Researcher: The target is a DUF3244 domain-containing protein from Bacteroidaceae, possibly just one domain of it, and the binder is a nanobody.

Target sequence: MKKIFLLFMGLVLFSDYAFADKNIELKTNESPVSVSQNQIPINATQSSTAIDILFLKGAVYKVIVTGAEGIVYQNEITVKTFDTVIIDISQYKSGNYNIYFYDKEGNEITGDFVL

Starting nanobody: QVQLVESGGGLVQAGDSLRLSCAASGRTDSDYLMGWFRQALGKEREFVAVIRWNRGFTYYTDSVKGRFTISRDNAKNTVYLQMNSLKPEDTAVYYCARFDYVTEGGILRVGDIEYWGQGTQVTVSS

The predicted pose of the binder on its target:
């Protein structure tokens, strides 16, 4: 019991520090002065095994993730409001990553995360 | 069949806090998105905050970030909206909603099944 409790408590503590779900801050890079930051139609959240991407507006996006090895994920997806794309990152190596969203109008939305 | 019942609305002053509750009845064996929408008089219903039930991920419309917090109680099948620093612009009928997911090609899609509560009025006076 005590060994299981300590392991369980240790996992919970480290999950809260290292692998707690994190919001991925997204931004646009085209016209920062003229674009309101509160109108980015995507929310992205990182867990230890996945990136969960909630779309707040229907669109077609090209989604790209890059890491030290180059592109590690690339897909073109058609989404509706509240669709969620899940990117499995459980096999990704530790390191820094960037995520990019390109719509059909040429807008770029970017973020980064660390494993 | 899922029923959603909101409570906790009322009349408050700007700067006050209010907590909304939404209890769901029925089965809960699939993943879903649940949360809050609002409709001000003469305006379209808009997204406020949602939680992805099985993972606990939360999402907010920008105008409420940092002021509103959505949370859940799995045992009670209840979602909460803690609304702090209320503004007159937050005045609206607040609707609880649930959207059941289906998986298509590695994407969680909002399927045809959605449930709505009857709404609770929140009024923020200056």
């Amino acid at each position: 019991m005590k060994k299981i409790f300590l392991l369980f408590m240790g996992l919970v503590l480290f999950s809260d520090y290292a692998f707690a779900d994190k919001n991925i801050e997204l931004k646009t890079n085209e016209s920062p002065v003229s674009v309101s930051q509160n109108q980015i139609p995507i929310n992205a959240t990182q867990s230890s095994t996945a990136i969960d991407i909630l779309f707040l507006k229907g669109a077609v996006y090209k989604v790209i993730v890059t890491g030290a090895e180059g592109i590690v994920y690339q897909n073109e997806i058609t989404v509706k409001t509240f669709d969620t794309v899940i990117i499995d990152i459980s096999q990704y190596k530790s390191g820094n990553y960037n995520i990019y969203f390109y719509d059909k109008e040429g807008n770029e939305i970017t973020g980064d995360f660390v494993l | 069949q899922v029923q959603l019942v909101e409570s906790g609305g009322g009349l408050v002053q700007a700067g006050d806090s209010l907590r909304l509750s939404c209890a769901a009845s029925g089965r809960t064996d699939s993943d879903y998105l649940m949360g809050w929408f609002r409709q001000a008089l003469g305006k379209e219903r808009e997204f406020v905050a949602v939680i992805r039930w099985n993972r606990g991920f939360t999402y907010y419309t920008d105008s409420v970030k940092g002021r509103f917090t959505i949370s859940r109680d799995n045992a009670k099948n209840t979602v909460y909206l803690q609304m702090n620093s209320l503004k007159p612009e937050d005045t609206a009928v607040y609707y609880c909603a649930r959207f059941d997911y289906v998986t298509e090609g590695g994407i969680l899609r909002v399927g045809d099944i959605e449930y709505w509560g009857q709404g609770t009025q929140v009024t923020v006076s200056s």

What is the site like?

Modeller: It consists of strands and adjoining loops, mixing hydrophobic and acidic side chains. Binder L33, F37, F47 and V110 gather around target F82, CDR3 runs along target D83 to I86, and CDR2 meets target D52 and L54. Numbering is sequential along each chain, not by an antibody scheme. All structures and binding changes here are computed predictions, not laboratory measurements.

Researcher: Each step edits the parent, the best design so far. True or false: Y59L would cost the binder some binding.

Modeller: True, binding is predicted to drop. In CDR2, Y59 rests against target N43 and L54. With leucine, no reliable complex emerges, which suggests this patch needs tyrosine's reach or broad ring.

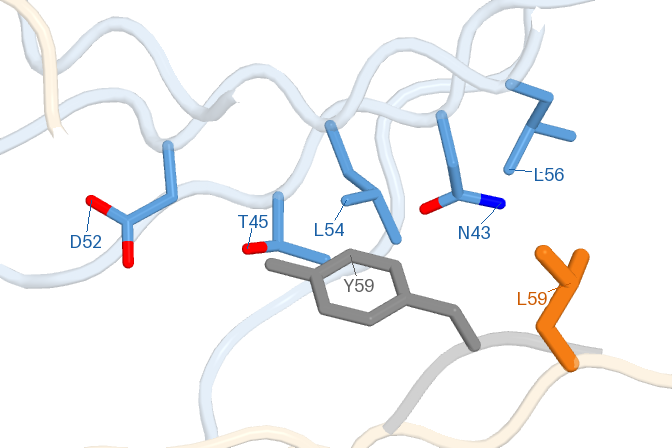
Y59L near target N43 and L54, with the old side chain gray, the new one orange and target residues blue. Each close-up shows one of several predicted models, with close polar atoms joined by dashes; some don't hold up in repeat predictions, and the text doesn't count them.

Researcher: Is the R109Y variant a poorer binder than the parent?

Modeller: No, it is predicted to be equivalent. CDR3's R109 forms a salt bridge with target D83 and hydrogen-bonds to the backbone of target T78. Tyrosine keeps only the packing against D83, but binder R55 gains salt bridges to target D21 and D52, which may compensate. The parent stays.

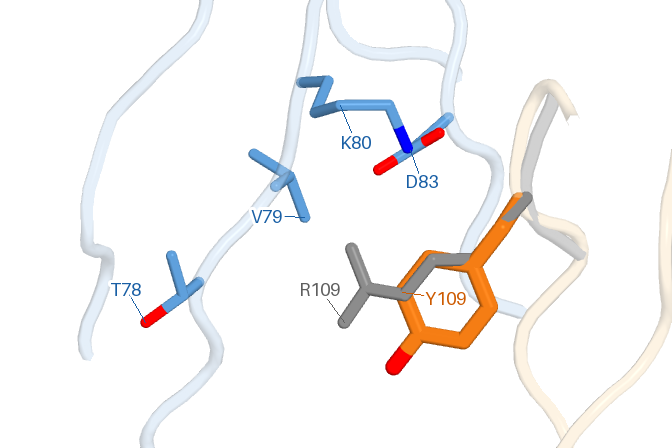
R109Y near target T78 and D83.

Researcher: I'm worried Y101V might wreck binding. Should I be?

Modeller: Yes, binding is predicted to worsen. Y101, in CDR3, hydrogen-bonds to target T84 and the backbone of target F82. Valine is short and has no polar group to do that job, and the variant finds no convincing pose.

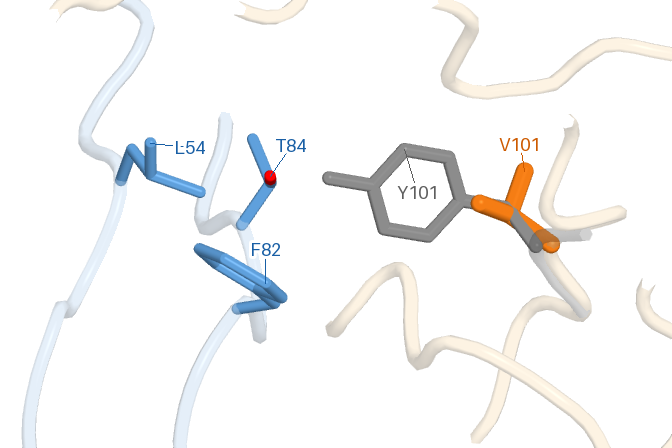
Y101V near target F82 and T84.

Researcher: Does I107L compromise binding relative to the parent?

Modeller: No, it matches it in the prediction. CDR3's I107 lies against target I77 and V85, while leucine touches only V85. This hydrophobic patch seems to tolerate either shape, and I107 stays.

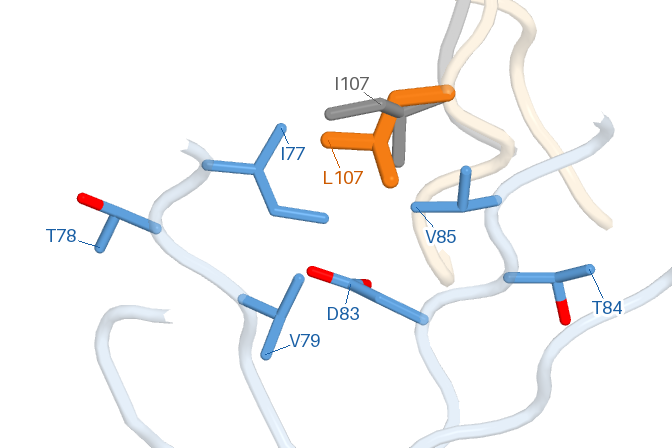
I107L near target I77 and V85.

Researcher: True or false: Y101E would weaken binding.

Modeller: True, a loss is predicted, with no dependable pose. Glutamate is polar, but normally cannot donate a hydrogen bond to a backbone carbonyl as tyrosine can. It also lacks the ring, so polarity alone appears insufficient beside target F82 and T84.

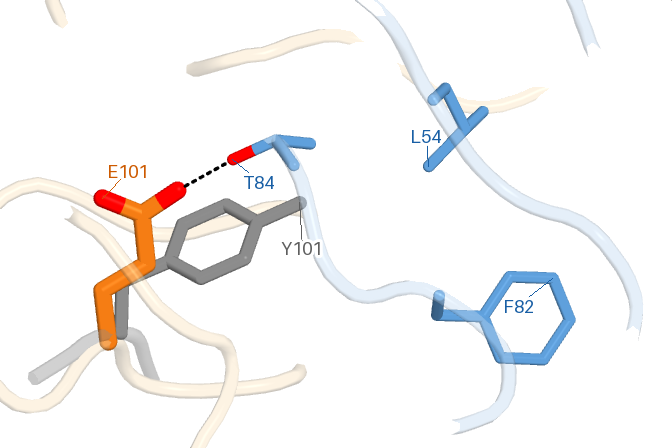
Y101E near target F82 and T84.

Researcher: Does G106D make a poorer binder?

Modeller: No, a better one is predicted. CDR3's G106 only grazes target I86. Aspartate hydrogen-bonds to target Y73, and its backbone pairs with that of I86, probably securing the loop along the strand. Binder R55 also gains a hydrogen bond to target S47 and a salt bridge to target D52, while binder R109 loses its packing on target D83. G106D joins the parent.

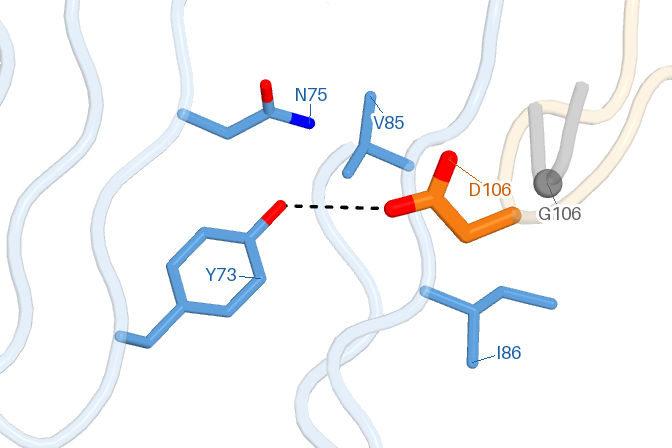
G106D near target Y73 and I86.

Researcher: Should I worry about G111E?

Modeller: No, it is expected to enhance binding, although neither residue at this CDR3 position holds a contact with the target. Next door, binder D112 gains a salt bridge to target K80, and binder F57 meets target S47. Binder F47 loses touch with target F82, and binder R55 loses its bridge to target D52. Replacing a flexible glycine may help shape the loop. G111E is carried forward.

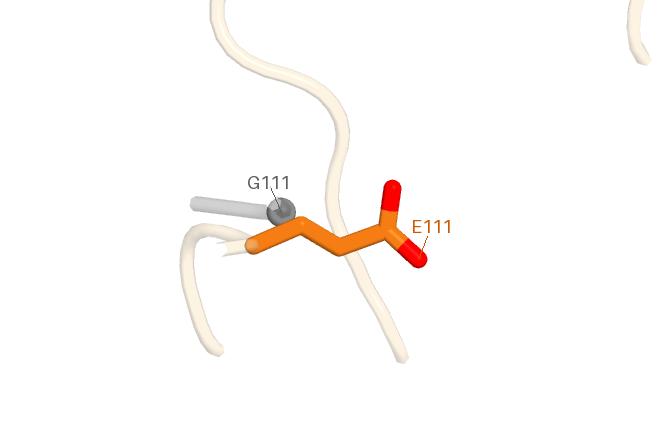
G111E, with no target residue close enough to draw.

Researcher: Does V102T compromise binding?

Modeller: No, predicted binding is about level. Neither valine nor the similarly shaped threonine engages the target steadily from this CDR3 position, so the added hydroxyl seems to have little to do. V102 stays.

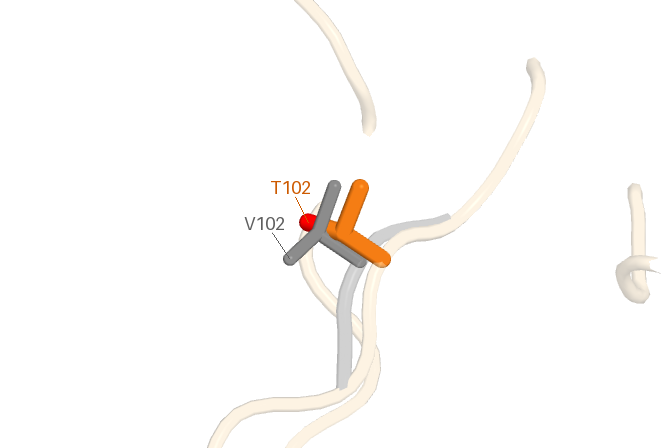
V102T, with no target residue close enough to draw.

Researcher: True or false: R52S+R109E would cost some binding.

Modeller: True, and the predicted loss is large, with no credible pose. In the parent, CDR2's R52 forms a salt bridge with target D52, and CDR3's R109 with target D83. Serine gives up that pairing, while glutamate would set like charges together and lose the hydrogen bond to target T78. Either edit could be responsible, or both.

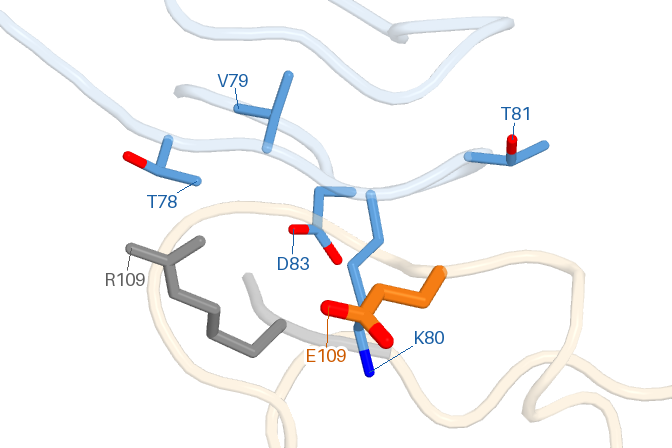
R109E laid onto the parent's pose, near target T78 and D83.

Researcher: Is the F57T variant a poorer binder?

Modeller: No, it is modelled as a better one. CDR2's F57 leans on target D21, S47 and D52, polar company for a phenyl ring. Threonine hydrogen-bonds to those aspartates and packs against target T45, and binder R55 regains its salt bridge to target D52. A small hydroxyl-bearing side chain seems to suit this patch, and F57T enters the parent.

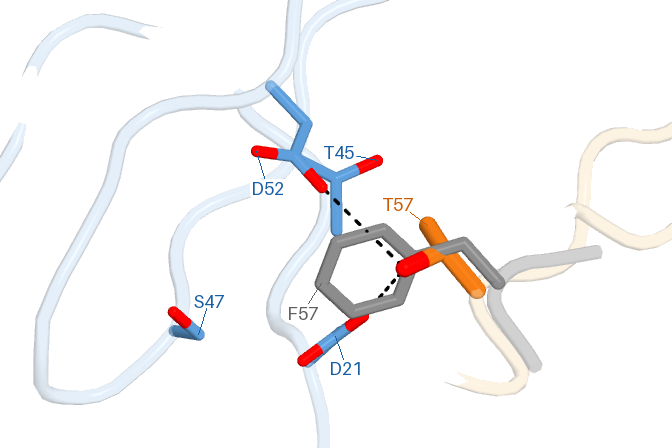
F57T near target D21, T45, S47 and D52.

Researcher: I'm worried E114V might wreck binding. Should I be?

Modeller: No, it seems to leave predicted binding alone. This CDR3 position makes no lasting target contact with either side chain, which probably explains why losing the charge matters little. The parent is unchanged.

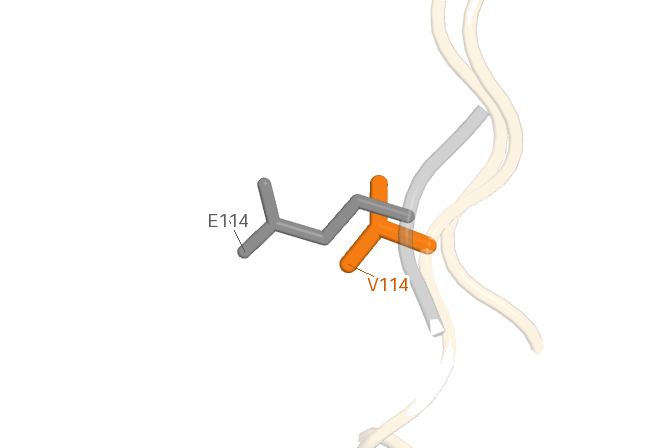
E114V, with no target residue close enough to draw.

Researcher: Does L108I compromise binding?

Modeller: Yes, severely, by prediction. CDR3's L108 pairs its backbone with target T84 and packs against T84 and I86. Isoleucine keeps the backbone bond and the I86 contact but loses the T84 packing. Binder T57 also leaves target T45, while binder R109 regains packing on target D83. Branching nearer the backbone may fit poorly here, though these modest shifts don't fully explain so large a drop.

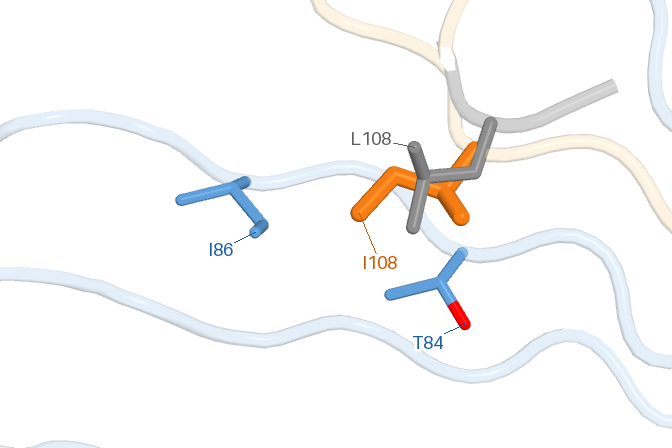
L108I near target T84 and I86.

Researcher: True or false: R52L+E114V would cost some binding.

Modeller: False; it gains predicted binding. Binder position 52 trades its salt bridge with target D52 for packing against target D52 and T84, and V114 still has no steady contact. Binder R55 now reaches target I86, binder Y59 hydrogen-bonds to the backbone of target D52, and binder R109 packs against target D83. Since E114V alone makes no clear difference on the same parent, R52L probably drives the gain, perhaps through a snugger fit. Both edits are kept.

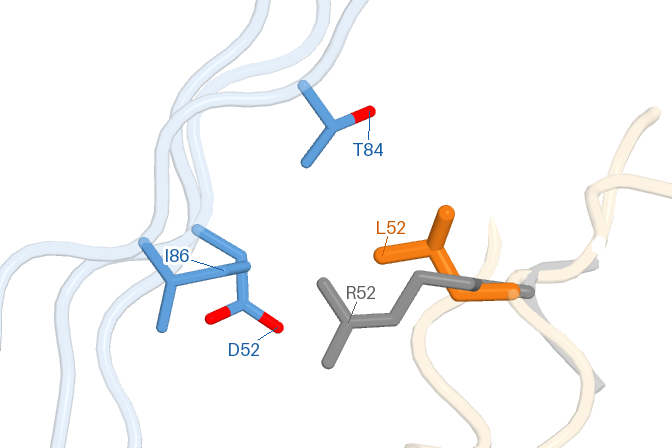
R52L near target D52, T84 and I86.

Researcher: Is E111D a poorer binder than this parent?

Modeller: No, an equivalent one is expected. The shorter aspartate keeps the charge and, like glutamate, forms no stable target contact. That fits an indirect role for this CDR3 position. E111 stays.

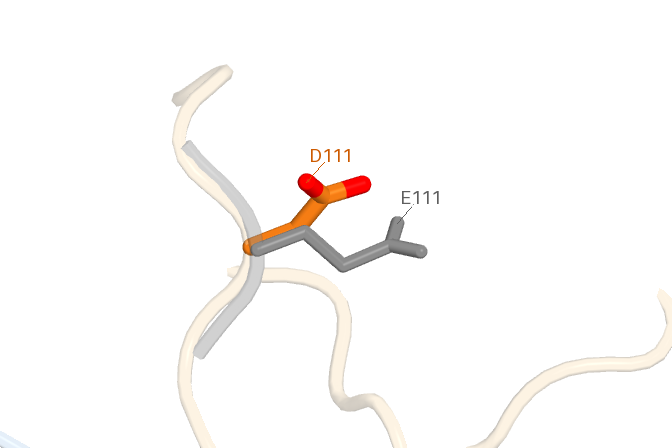
E111D, with no target residue close enough to draw.

Researcher: Is L52T cause for worry?

Modeller: Yes, binding is predicted to worsen sharply, and no trustworthy pose emerges. Threonine may be too short to fill leucine's place against target D52 and T84. The position seems to need reach, which arginine also has. Serine's shortness fits that reading, though it only appears alongside R109E.

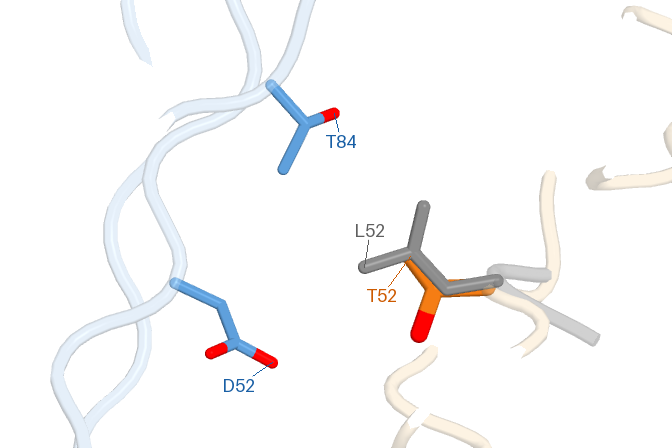
L52T laid onto the parent's pose, near target D52 and T84.

Researcher: Does Y101K compromise binding?

Modeller: Yes, predicted binding falls. Lysine preserves the hydrogen bonds to target T84 and the F82 backbone, yet binder L52 loses contact with target D52, and binder L108 its packing on T84. Taken with valine and glutamate, this suggests tyrosine's rigid ring matters as well as its hydroxyl.

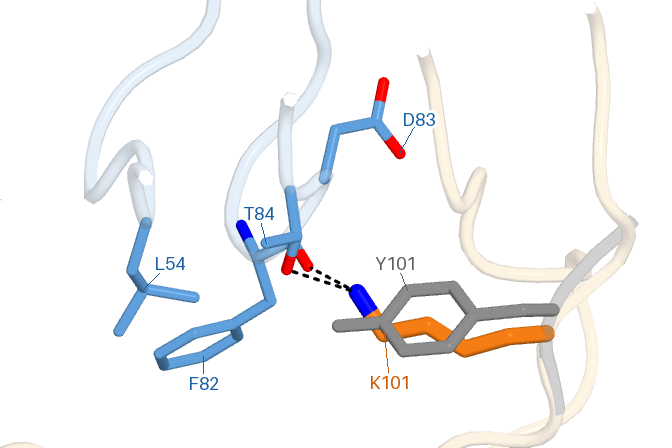
Y101K near target F82 and T84.

Researcher: True or false: F99Y would cost some binding.

Modeller: False; binding is predicted to hold. Either ring at this CDR3 position rests against target F82, and the hydroxyl adds no bond to the target. Binder L52 loses its packing on target D52 and T84 without evident cost, so a lost contact alone is a weak guide. F99 stays.

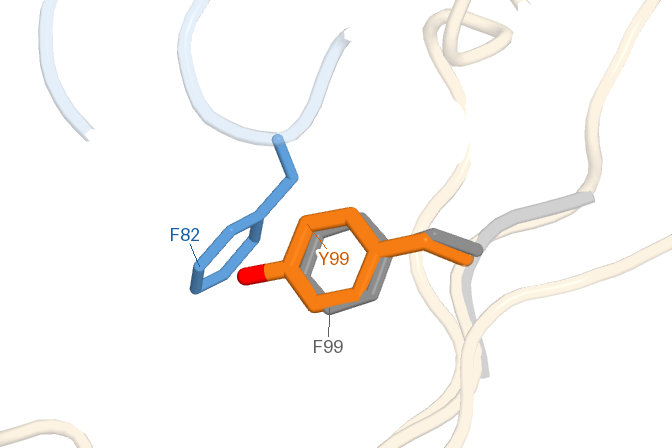
F99Y near target F82.

Researcher: Is the L33R variant a poorer binder?

Modeller: Yes, far poorer in the prediction. CDR1's L33 packs against target F82. Arginine instead hydrogen-bonds to the F82 backbone and target T84, while binder Y101 loses its own bond to T84 and binder L52 loses its packing. New contacts from binder I107 to target D83 and binder R109 to target K80 don't make up for it. Arginine probably competes with Y101 and puts charge where hydrophobic cover fits better.

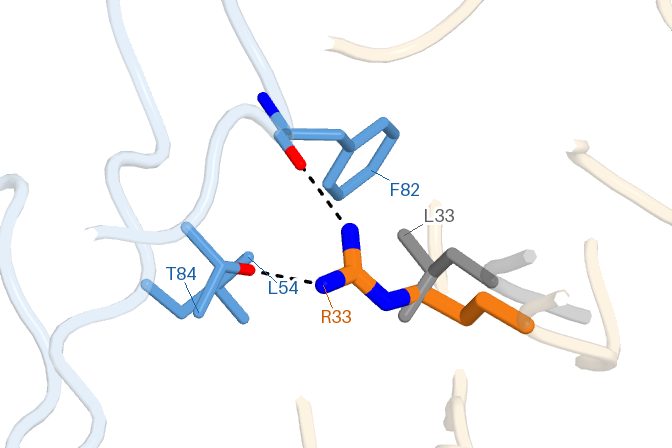
L33R near target F82 and T84.

Researcher: Which design is best overall?

Modeller: The one carrying R52L+F57T+G106D+G111E+E114V, which is predicted to bind far better than the start, with a confidently modelled interface.

Final sequence: QVQLVESGGGLVQAGDSLRLSCAASGRTDSDYLMGWFRQALGKEREFVAVILWNRGTTYYTDSVKGRFTISRDNAKNTVYLQMNSLKPEDTAVYYCARFDYVTEGDILRVEDIVYWGQGTQVTVSS

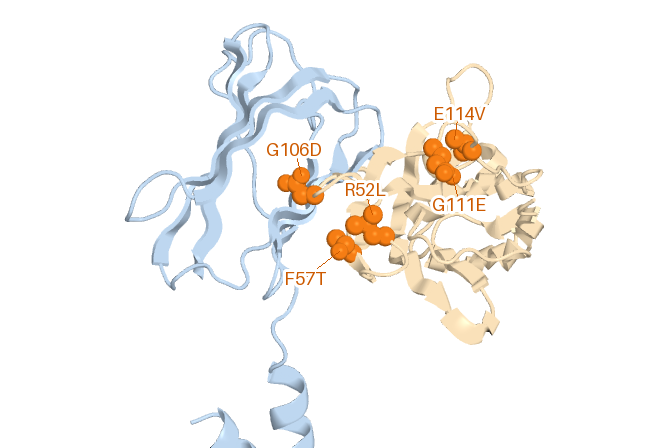
The final complex, with the target pale blue, the binder pale orange and side chains that differ from the start as orange spheres.

Researcher: So what does this target want from a binder?

Modeller: The predictions favor hydrophobic cover around target F82, supplied by binder L33, F37, F47, F99 and V110, with tyrosine at binder 101 bonding to target F82 and T84. Along the strand, they favor leucine at binder 108 against target T84 and I86, and aspartate at binder 106 reaching target Y73. Binder R109 and D112 pair with target D83 and K80, although tyrosine can stand in at 109, and an acidic residue at binder 111 seems to help indirectly.

Around target D52, they favor leucine at binder 52, threonine at 57 and tyrosine at 59, with binder R55 supplying the salt bridge. Binder positions 99, 102, 107 and 114 tolerate the substitutions tried.

They argue against arginine at binder 33, threonine at 52, leucine at 59, isoleucine at 108, the R52S+R109E pair, and replacing Y101 with valine, glutamate or lysine.